The target was an ArsR/SmtB family transcription factor from the Terrabacteria group.

Target sequence: MDGRQVFDSLAGDARRFHALADPNRLAILCALQQGEKCACELLEDLQISQPTLSHHMKLLVGSGLVAVRKEGRWMHYSIVPEAAQSFRVMMEQYARCACEEDASISCFS

Starting antibody Fv, numbered sequentially along each chain: VH: DVQLQESGPSLVKPSQTLSLTCSVTGDSLNIYIWSWIRKFPGNRLEYMGYVDSDGNTSYNPSLKSRISITRDTSKNQYYLDLNSVTTEDTATYYCANTIENYWGQGTLVTVSA VL: DIVLTQSPATLSVTPGNSVSLSCRASQSVNQPLHWYQQKSHESPRLLIKYASLLESGIPSRFSGSGSGTDFTLSINSVETEDFGMYFCQQDQRNPFTFGGGTKLEIK

Folding the sequences together gives this model.
């Protein structure tokens, strides 16, 4: 993978982390742990304006963490389970200690 | 990653329309609300309004009959039109998204005969 | 509309002293009350988001508190670079609004 491809991958992951970097977006994810919810239920839970909610949902949907299902005029949101696992793996990748768990090597040898 | 930059005339005559452009560069997928804010010479800030990516608008009621905010997705630009300006509209105009904390540098527009 | 009333309009302080700036909302604002600093010739600089969360890169001498209708920005040990305008802003309800501002100036 060349230097441009590595940078593009890091930028994509940065956008995924950015989707999580807001208390309202985290609160939305917590609310969706209970199952699929419509925009009206989320507005009631968060006490924010509808345009502010729409902004946050655009970021969460764009990150792949949340899916939207249209039913007539209603928008229904849910957590995408495969994406949630992918985010966990991504976080471990960036937080991993430089040391290996190999019995012969410590992180500070 | 997102940069906003205002452009347009620095001088507008009373009764004319003030027209400004905001150019957006970088990852515009993070921008749903496209706002204009202005700072008056007395250092007061006013949230003028926004247009969203679905075309819905919200305007400050004090400007409702004079303001139009529109957007051209193919150019990654959005616009402010303020009709029938007076000297009281002299201000520094910012394009911004305050939810994600993106701000342009601001452009001073003077309304004078 | 949610009207944000800031007081005092002007606050004179000797560097090294601490100050508190008030923002009162005409209706309850749950979380989305934010604080900005603006110096001459600069764009507004976000200091505190959601009443109490310090923005990345902002010195820890800045802090926010409050809920409902009463909010406070505190600056512990004011430095000369802190002089300028301070605004609260709400995005709880349309239209989004700013407070009238507090000017922090050298005494």
């Amino acid at each position: 993978m060349d230097g441009r491809q590595v940078f593009d991958s890091l930028a994509g992951d940065a956008r995924r982390f950015h989707a999580l970097a807001d208390p309202n977006r985290l609160a939305i994810l917590c609310a969706l742990q209970q199952g699929e919810k419509c925009a009206c239920e989320l507005l009631e839970d968060l006490q924010i304006s509808q345009p502010t909610l729409s902004h946050h949902m655009k970021l969460l949907v764009g990150s792949g963490l949340v899916a939207v299902r249209k039913e007539g005029r209603w928008m229904h949101y849910s957590i995408v389970p495969e994406a949630a696992q992918s985010f966990r793996v991504m976080m471990e990748q960036y937080a991993r200690c430089a040391c290996e768990e190999d019995a012969s090597i410590s992180c500070f040898s | 990653d997102v940069q906003l930059q205002e452009s347009g005339p620095s001088l507008v005559k009373p009764s004319q329309t003030l027209s400004l452009t905001c150019s957006v560069t970088g990852d515009s997928l993070n921008i749903y609300i496209w706002s204009w804010i202005r700072k008056f010479p007395g250092n007061r800030l006013e949230y003028m309004g926004y247009v969203d990516s679905d075309g819905n608008t919200s305007y400050n009621p004090s400007l409702k009959s004079r303001i139009s905010i529109t957007r051209d997705t193919s150019k990654n630009q959005y616009y402010l039109d303020l009709n029938s300006v007076t000297t009281e509209d002299t201000a520094t105009y910012y394009c911004a998204n305050t939810i994600e904390n993106y701000w342009g540098q601001g452009t001073l527009v003077t309304v004078s005969a | 509309d949610i009207v944000l009333t800031q007081s005092p309009a002007t606050l004179s302080v000797t560097p090294g002293n601490s100050v508190s700036l008030s923002c009162r909302a005409s209706q309850s604002v749950n979380q989305p009350l934010h604080w900005y600093q603006q110096k001459s010739h600069e764009s507004p600089r976000l200091l505190i988001k959601y009443a109490s969360l310090l923005e990345s890169g902002i010195p820890s001498r800045f802090s926010g508190s409050g809920s409902g209708t009463d909010f406070t920005l505190s600056i512990n040990s004011v430095e000369t670079e802190d002089f300028g305008m301070y605004f609260c802003q709400q995005d709880q309800r349309n239209p989004f609004t700013f407070g009238g501002g507090t000017k922090l100036e050298i005494k």

All structures and outcomes described here were predicted by computer, and none was checked by experiment.

The first trial made the swaps heavy L29G + Y50H. In silico, the variant's affinity declined relative to the starting design. Heavy Tyr50, in CDR-H2, had rested against target Pro51, while heavy Leu29, in CDR-H1, had no consistent contact. The variant could not be placed reliably on the target. Histidine may have offered the proline a poorer surface, or glycine may have loosened its loop. The starting sequence remained the working design.

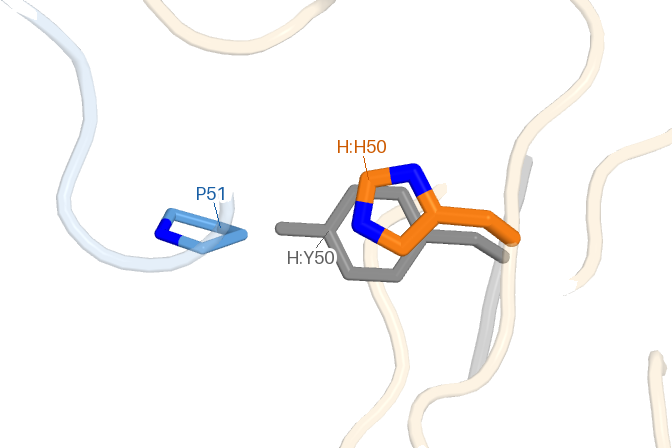
Heavy Y50H beside target Pro51, with the old side chain in gray, the new one in orange and the target in blue. Here and below, any dashes link polar atoms that lie close in one sampled model; the text follows the consensus of the predictions, so the two can differ.

The second trial swapped in heavy Y32T + I99V, and the binder ended up weaker in the prediction. Heavy Tyr32, in CDR-H1, had lain across target Ser54, His55 and Lys58, and heavy Ile99, in CDR-H3, against target Thr52 and His55. No trustworthy pose emerged, but both swaps shortened side chains that had covered a helical surface, so lost packing was a plausible cause. Neither was kept.

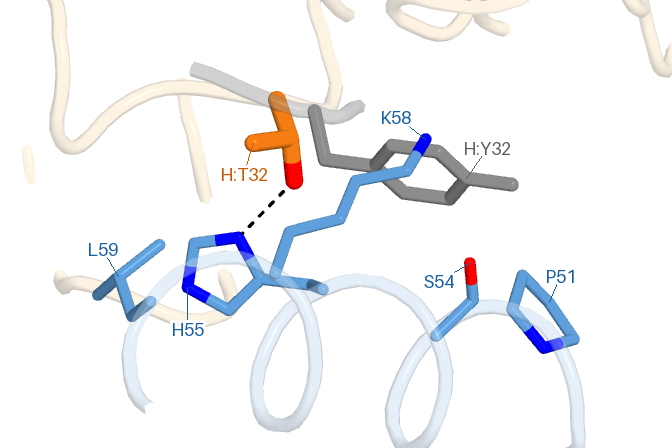
Heavy Y32T with target Pro51, Ser54, His55, Lys58 and Leu59.

With heavy S58G + light P32Q installed, the third trial gave a binder predicted to be superior. Heavy position 58, in CDR-H2, made no lasting contact as serine or glycine. Light Pro32, in CDR-L1, had made none either, but the glutamine replacing it reached target Ile48. The longer, more flexible side chain may have extended the interface, although an indirect effect of the glycine could not be excluded. Both swaps entered the working design.

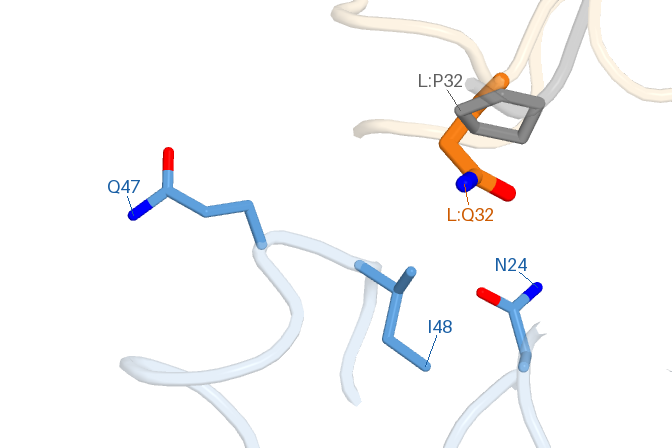
Light P32Q with target Asn24, Gln47 and Ile48.

After heavy L29Q + Y32W, the fourth trial, binding was tentatively predicted to be reduced. In the working design, heavy Leu29 now leaned on target Arg15, and heavy Tyr32 on target His55, Lys58 and Leu59. The variant's position was uncertain. Glutamine may have been too polar for the hydrocarbon stem of the arginine, or tryptophan too bulky for the tyrosine's place. The pair was discarded.

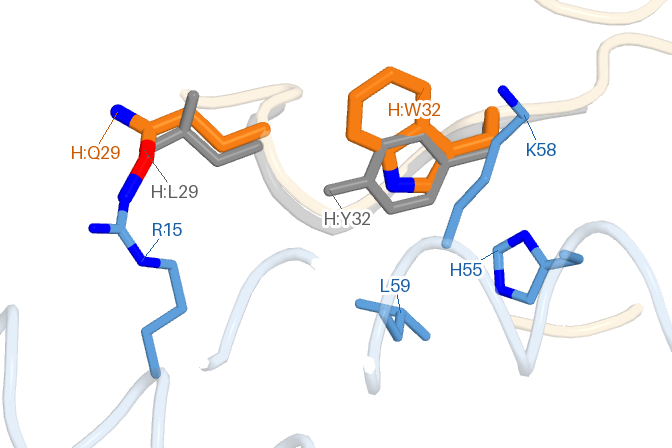
Heavy L29Q + Y32W with target Arg15, His55, Lys58 and Leu59.

The fifth trial introduced light Y50F + L53I, and computed affinity fell far below that of the working design. In CDR-L2, light Tyr50 had covered target Asp22, Pro23 and Asn24 and hydrogen-bonded to the aspartate and asparagine, while light Leu53 touched the proline. The new contacts could not be established. Phenylalanine, however, lacks the hydroxyl with which tyrosine forms such bonds, and isoleucine branches closer to the backbone than leucine. Either difference could have contributed, and both swaps were dropped.

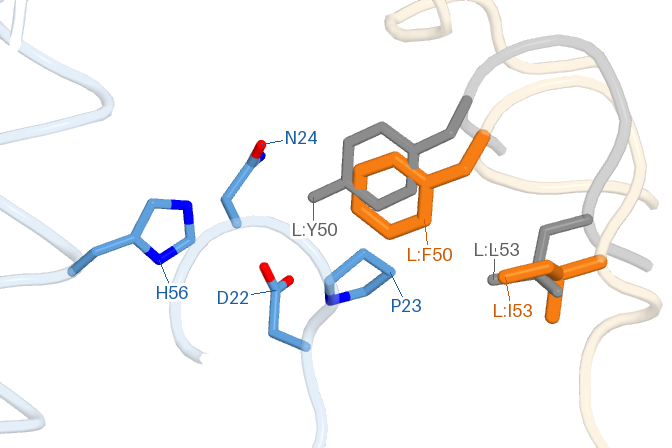
Light Y50F + L53I with target Asp22, Pro23, Asn24 and His56.

The sixth trial swapped in heavy I99F + light N94Y, and the modelled binder came out stronger. Heavy Phe99 met target Thr52 and His55, as isoleucine had, but with a broad ring that may have suited the histidine better. In CDR-L3, light Asn94 had packed against target Pro51, whereas tyrosine only grazed it and target Ser49. Elsewhere, light Asp91 gained a backbone hydrogen bond with target Thr52, while heavy Asn30 left target His18 and heavy Tyr32 and Ile33 left target His55. The gain could not be assigned to either swap alone, and both were carried forward.

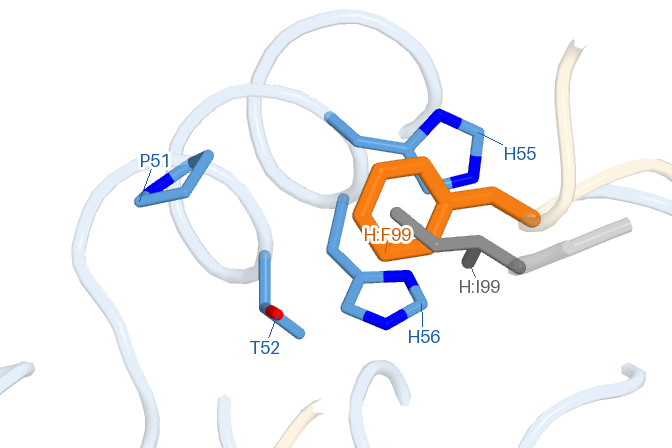
Heavy I99F with target Pro51, Thr52, His55 and His56.

With heavy N30W + Y32F + Y50H in place, the seventh trial yielded a binder expected to be inferior. Heavy Asn30 had touched target Leu59, and tryptophan added target Arg15 and His18. Heavy Phe32 still met target Lys58 and Leu59, and heavy His50 still met target Pro51, but light Phe96 lost its hold on that proline. Poorer enclosure of the proline may have outweighed the tryptophan's wider reach. The working design stood.

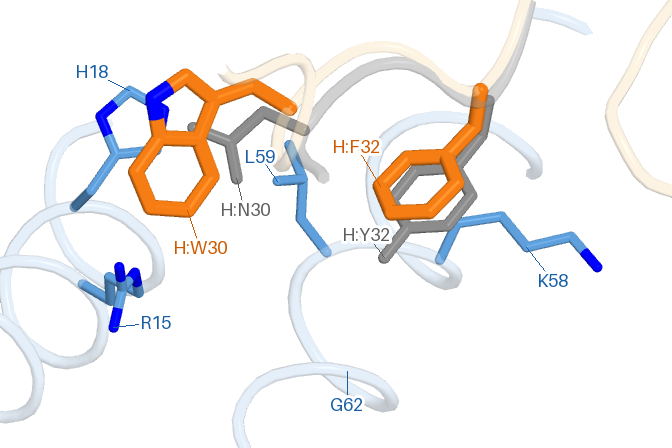
Heavy N30W + Y32F with target Arg15, His18, Lys58 and Leu59.

Predicted binding after heavy F99L + light Y50F, the eighth trial, appeared reduced. Heavy Leu99 stayed against target Thr52 and His55. Light Phe50 still covered target Asp22 and Pro23, but the hydrogen bonds to target Asp22 and Asn24 were gone. Light Leu53 also left target Pro23, and light Asp91 lost its bond with target Thr52. A salt bridge gained between heavy Glu100 and target Arg25 evidently did not compensate. Suspicion again fell on the missing hydroxyl, though it was not tested alone, and neither swap was retained.

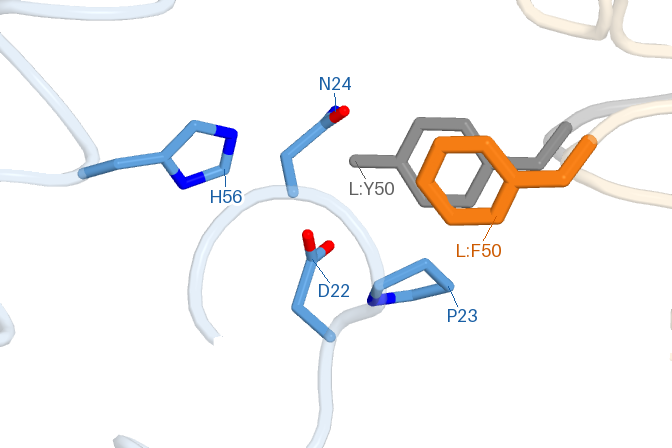
Light Y50F with target Asp22, Pro23, Asn24 and His56.

The ninth trial combined heavy Y50E + heavy F99Q + light Y50W. In silico, affinity dropped steeply relative to the working design, and no dependable pose was found. The heavy swaps put charged or polar groups where rings had met target Pro51, Thr52 and His55. The light swap put a larger ring, with different hydrogen-bonding geometry, where tyrosine had bonded to target Asp22 and Asn24. Any of these might have spoiled the fit, and all were set aside.

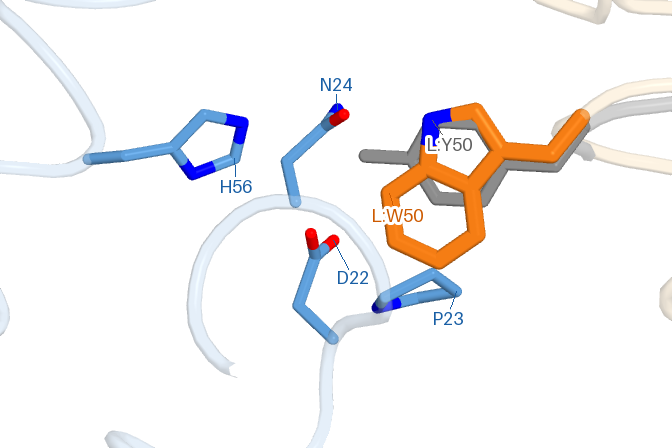
Light Y50W, laid onto the earlier design's pose, with target Asp22, Pro23, Asn24 and His56.

The tenth trial swapped in heavy Y32P + heavy S53N + light D91T, and the binder ended up far weaker by computation. Heavy Pro32 touched target His55 and Lys58 but missed target Leu59, which tyrosine had reached. Heavy Asn53 lost the serine's faint contact with target Lys58. Light Thr91 merely brushed target Ser49 and Thr52, without the backbone hydrogen bond to the latter. Heavy Ile33 regained target His55, but the losses, perhaps with loop strain from proline, apparently counted for more. The swaps were rejected.

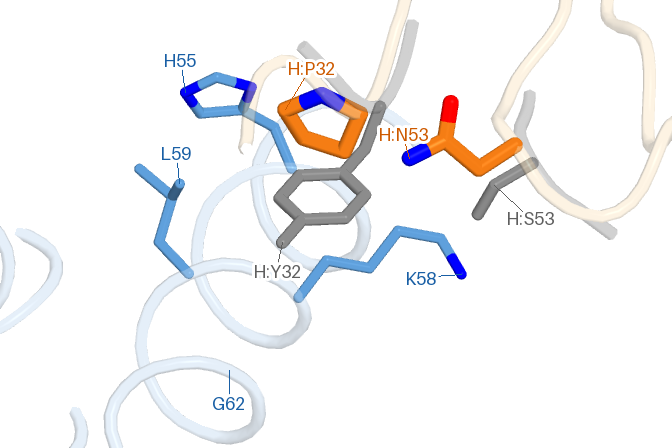
Heavy Y32P + S53N with target His55, Lys58, Leu59 and Gly62.

With heavy F99I + light Q32P installed, the eleventh trial produced a binder predicted to be markedly inferior. Both swaps restored starting residues, removing the ring against target Thr52 and His55 and the glutamine that by then hydrogen-bonded to target Asn24. Although the variant's placement was unresolved, the result suggested that heavy Phe99, light Gln32 or both had contributed to the earlier gains. Those residues stayed in the working design.

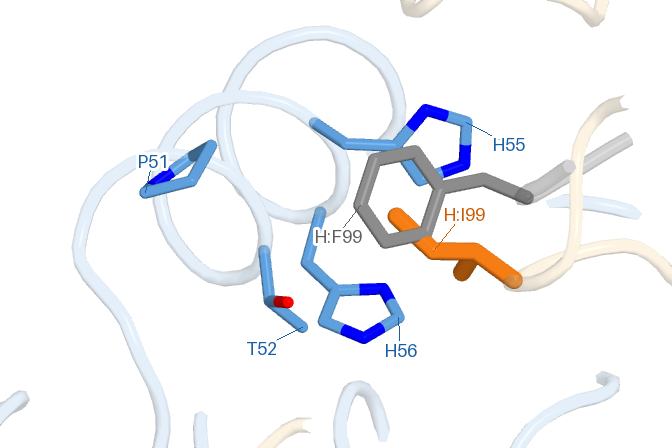
Heavy F99I with target Pro51, Thr52, His55 and His56.

After heavy L29I + N30T, the twelfth trial, modelled binding seemed essentially unchanged. Heavy Ile29 gave up the leucine's contact with target Arg15, and heavy Thr30 skimmed target Lys58 where asparagine had met target Leu59. Heavy Asp27 lost its salt bridge to target Arg15, and heavy Tyr32 parted from target Lys58. In return, heavy Ile33 settled on target His55 and heavy Ser53 on target Lys58. The gains and losses apparently balanced, and the working design was left as it was.

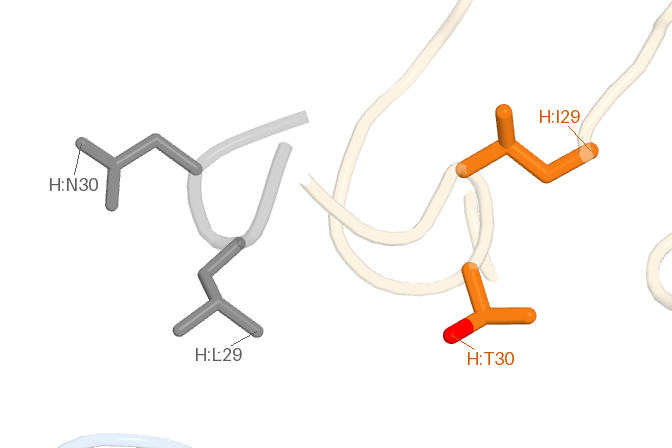
Heavy L29I + N30T, with the old binder laid onto the new pose and no target residue near enough to be drawn.

The thirteenth trial tested heavy F99D + light R93H, and computed affinity declined sharply. Heavy Phe99 had been seated against target Thr52 and His55, whereas light Arg93 had scarcely reached target Ser49. With no credible pose, the cause could only be inferred, but a short, charged aspartate would be costly to bury in place of a hydrophobic ring. Neither swap was adopted.

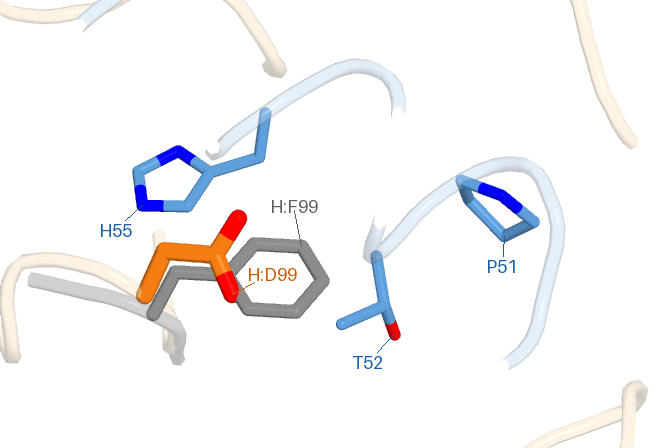
Heavy F99D, laid onto the earlier design's pose, with target Pro51, Thr52 and His55.

The fourteenth trial swapped in heavy D27I + heavy S53K + light Q92Y, leaving a binder expected to be much weaker. The variant could not be positioned with confidence. Isoleucine could not preserve the salt bridge from heavy Asp27 to target Arg15, and lysine at heavy position 53 may have repelled nearby target Lys58. Light Gln92 had hydrogen-bonded to the backbone of target Gln47 and, through its own backbone, to that of target Ser49, an arrangement tyrosine might have crowded. None of the swaps was kept.

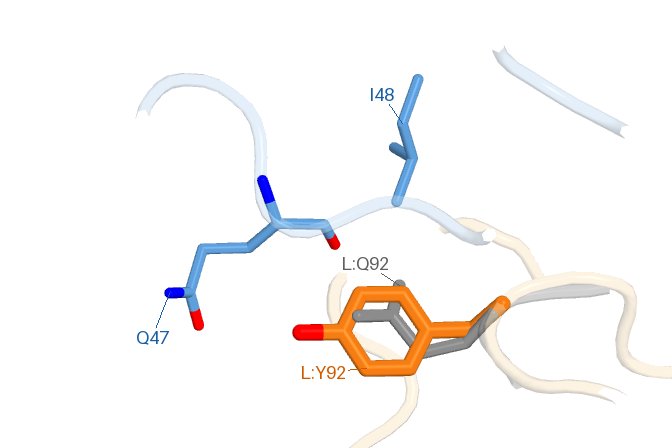
Light Q92Y, laid onto the earlier design's pose, with target Gln47 and Ile48.

With heavy T98I + light Q92A + light R93G in place, the fifteenth trial gave a binder computed to be superior. Heavy position 98 had no persistent contact before or after. Light Ala92 lost the bond to target Gln47 but kept the backbone pairing with target Ser49, which light Gly93 grazed as arginine had. Meanwhile, light Asn30 gained a hydrogen bond to target Gln47, and light Gln32 returned to target Ile48. Smaller CDR-L3 side chains may have let CDR-L1 approach the target loop, although no swap was isolated. All three were kept.

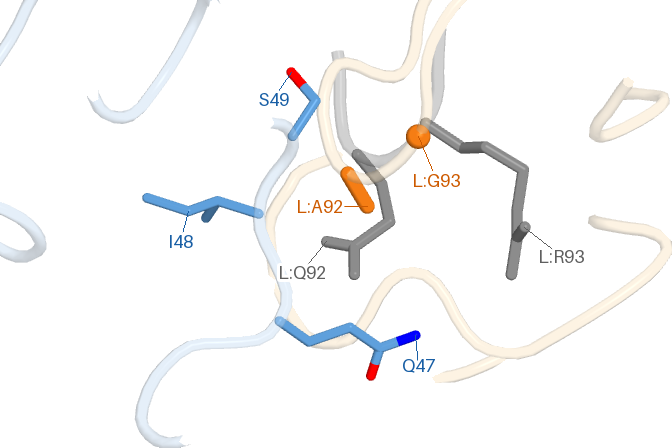
Light Q92A + R93G with target Gln47, Ile48 and Ser49.

This working design was the best overall, carrying heavy S58G + T98I + I99F and light P32Q + Q92A + R93G + N94Y. It was predicted to bind far better than the starting design, and its interface was modelled with moderate confidence.

Final sequence: VH: DVQLQESGPSLVKPSQTLSLTCSVTGDSLNIYIWSWIRKFPGNRLEYMGYVDSDGNTGYNPSLKSRISITRDTSKNQYYLDLNSVTTEDTATYYCANIFENYWGQGTLVTVSA VL: DIVLTQSPATLSVTPGNSVSLSCRASQSVNQQLHWYQQKSHESPRLLIKYASLLESGIPSRFSGSGSGTDFTLSINSVETEDFGMYFCQQDAGYPFTFGGGTKLEIK

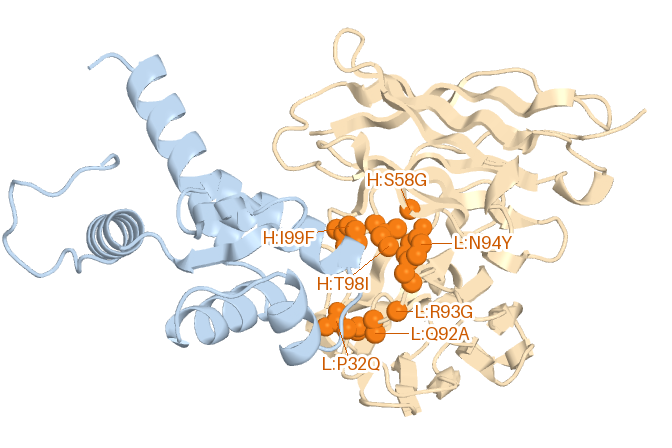
The final complex, with the target in pale blue, the binder in pale orange and side chains that differ from the start as orange spheres.

The predictions favored aromatic side chains along the target's helical stretch from Pro51 to Leu59. Heavy Tyr50, light Tyr94 and light Phe96 gathered around target Pro51, heavy Phe99 covered target Thr52 and His55, and heavy Tyr32 met target Lys58 and Leu59. Acidic residues supplemented this packing, with heavy Asp54 forming a salt bridge to target Lys58 and heavy Glu100 a hydrogen bond to target His18.

In and beside the target's loops, the predictions favored hydrogen-bonding partners: light Tyr50 for target Asp22 and Asn24, light Gln32 for target Asn24, and light Asn30 for target Gln47. Small residues suited light positions 92 and 93, where the bond to target Ser49 needed only backbone.

The changes to avoid, as far as grouped swaps could show, were replacing the tyrosines at heavy 32, heavy 50 or light 50, even with other rings, putting aliphatic, polar or charged residues at heavy 99, and disturbing the backbone bond between light Asp91 and target Thr52.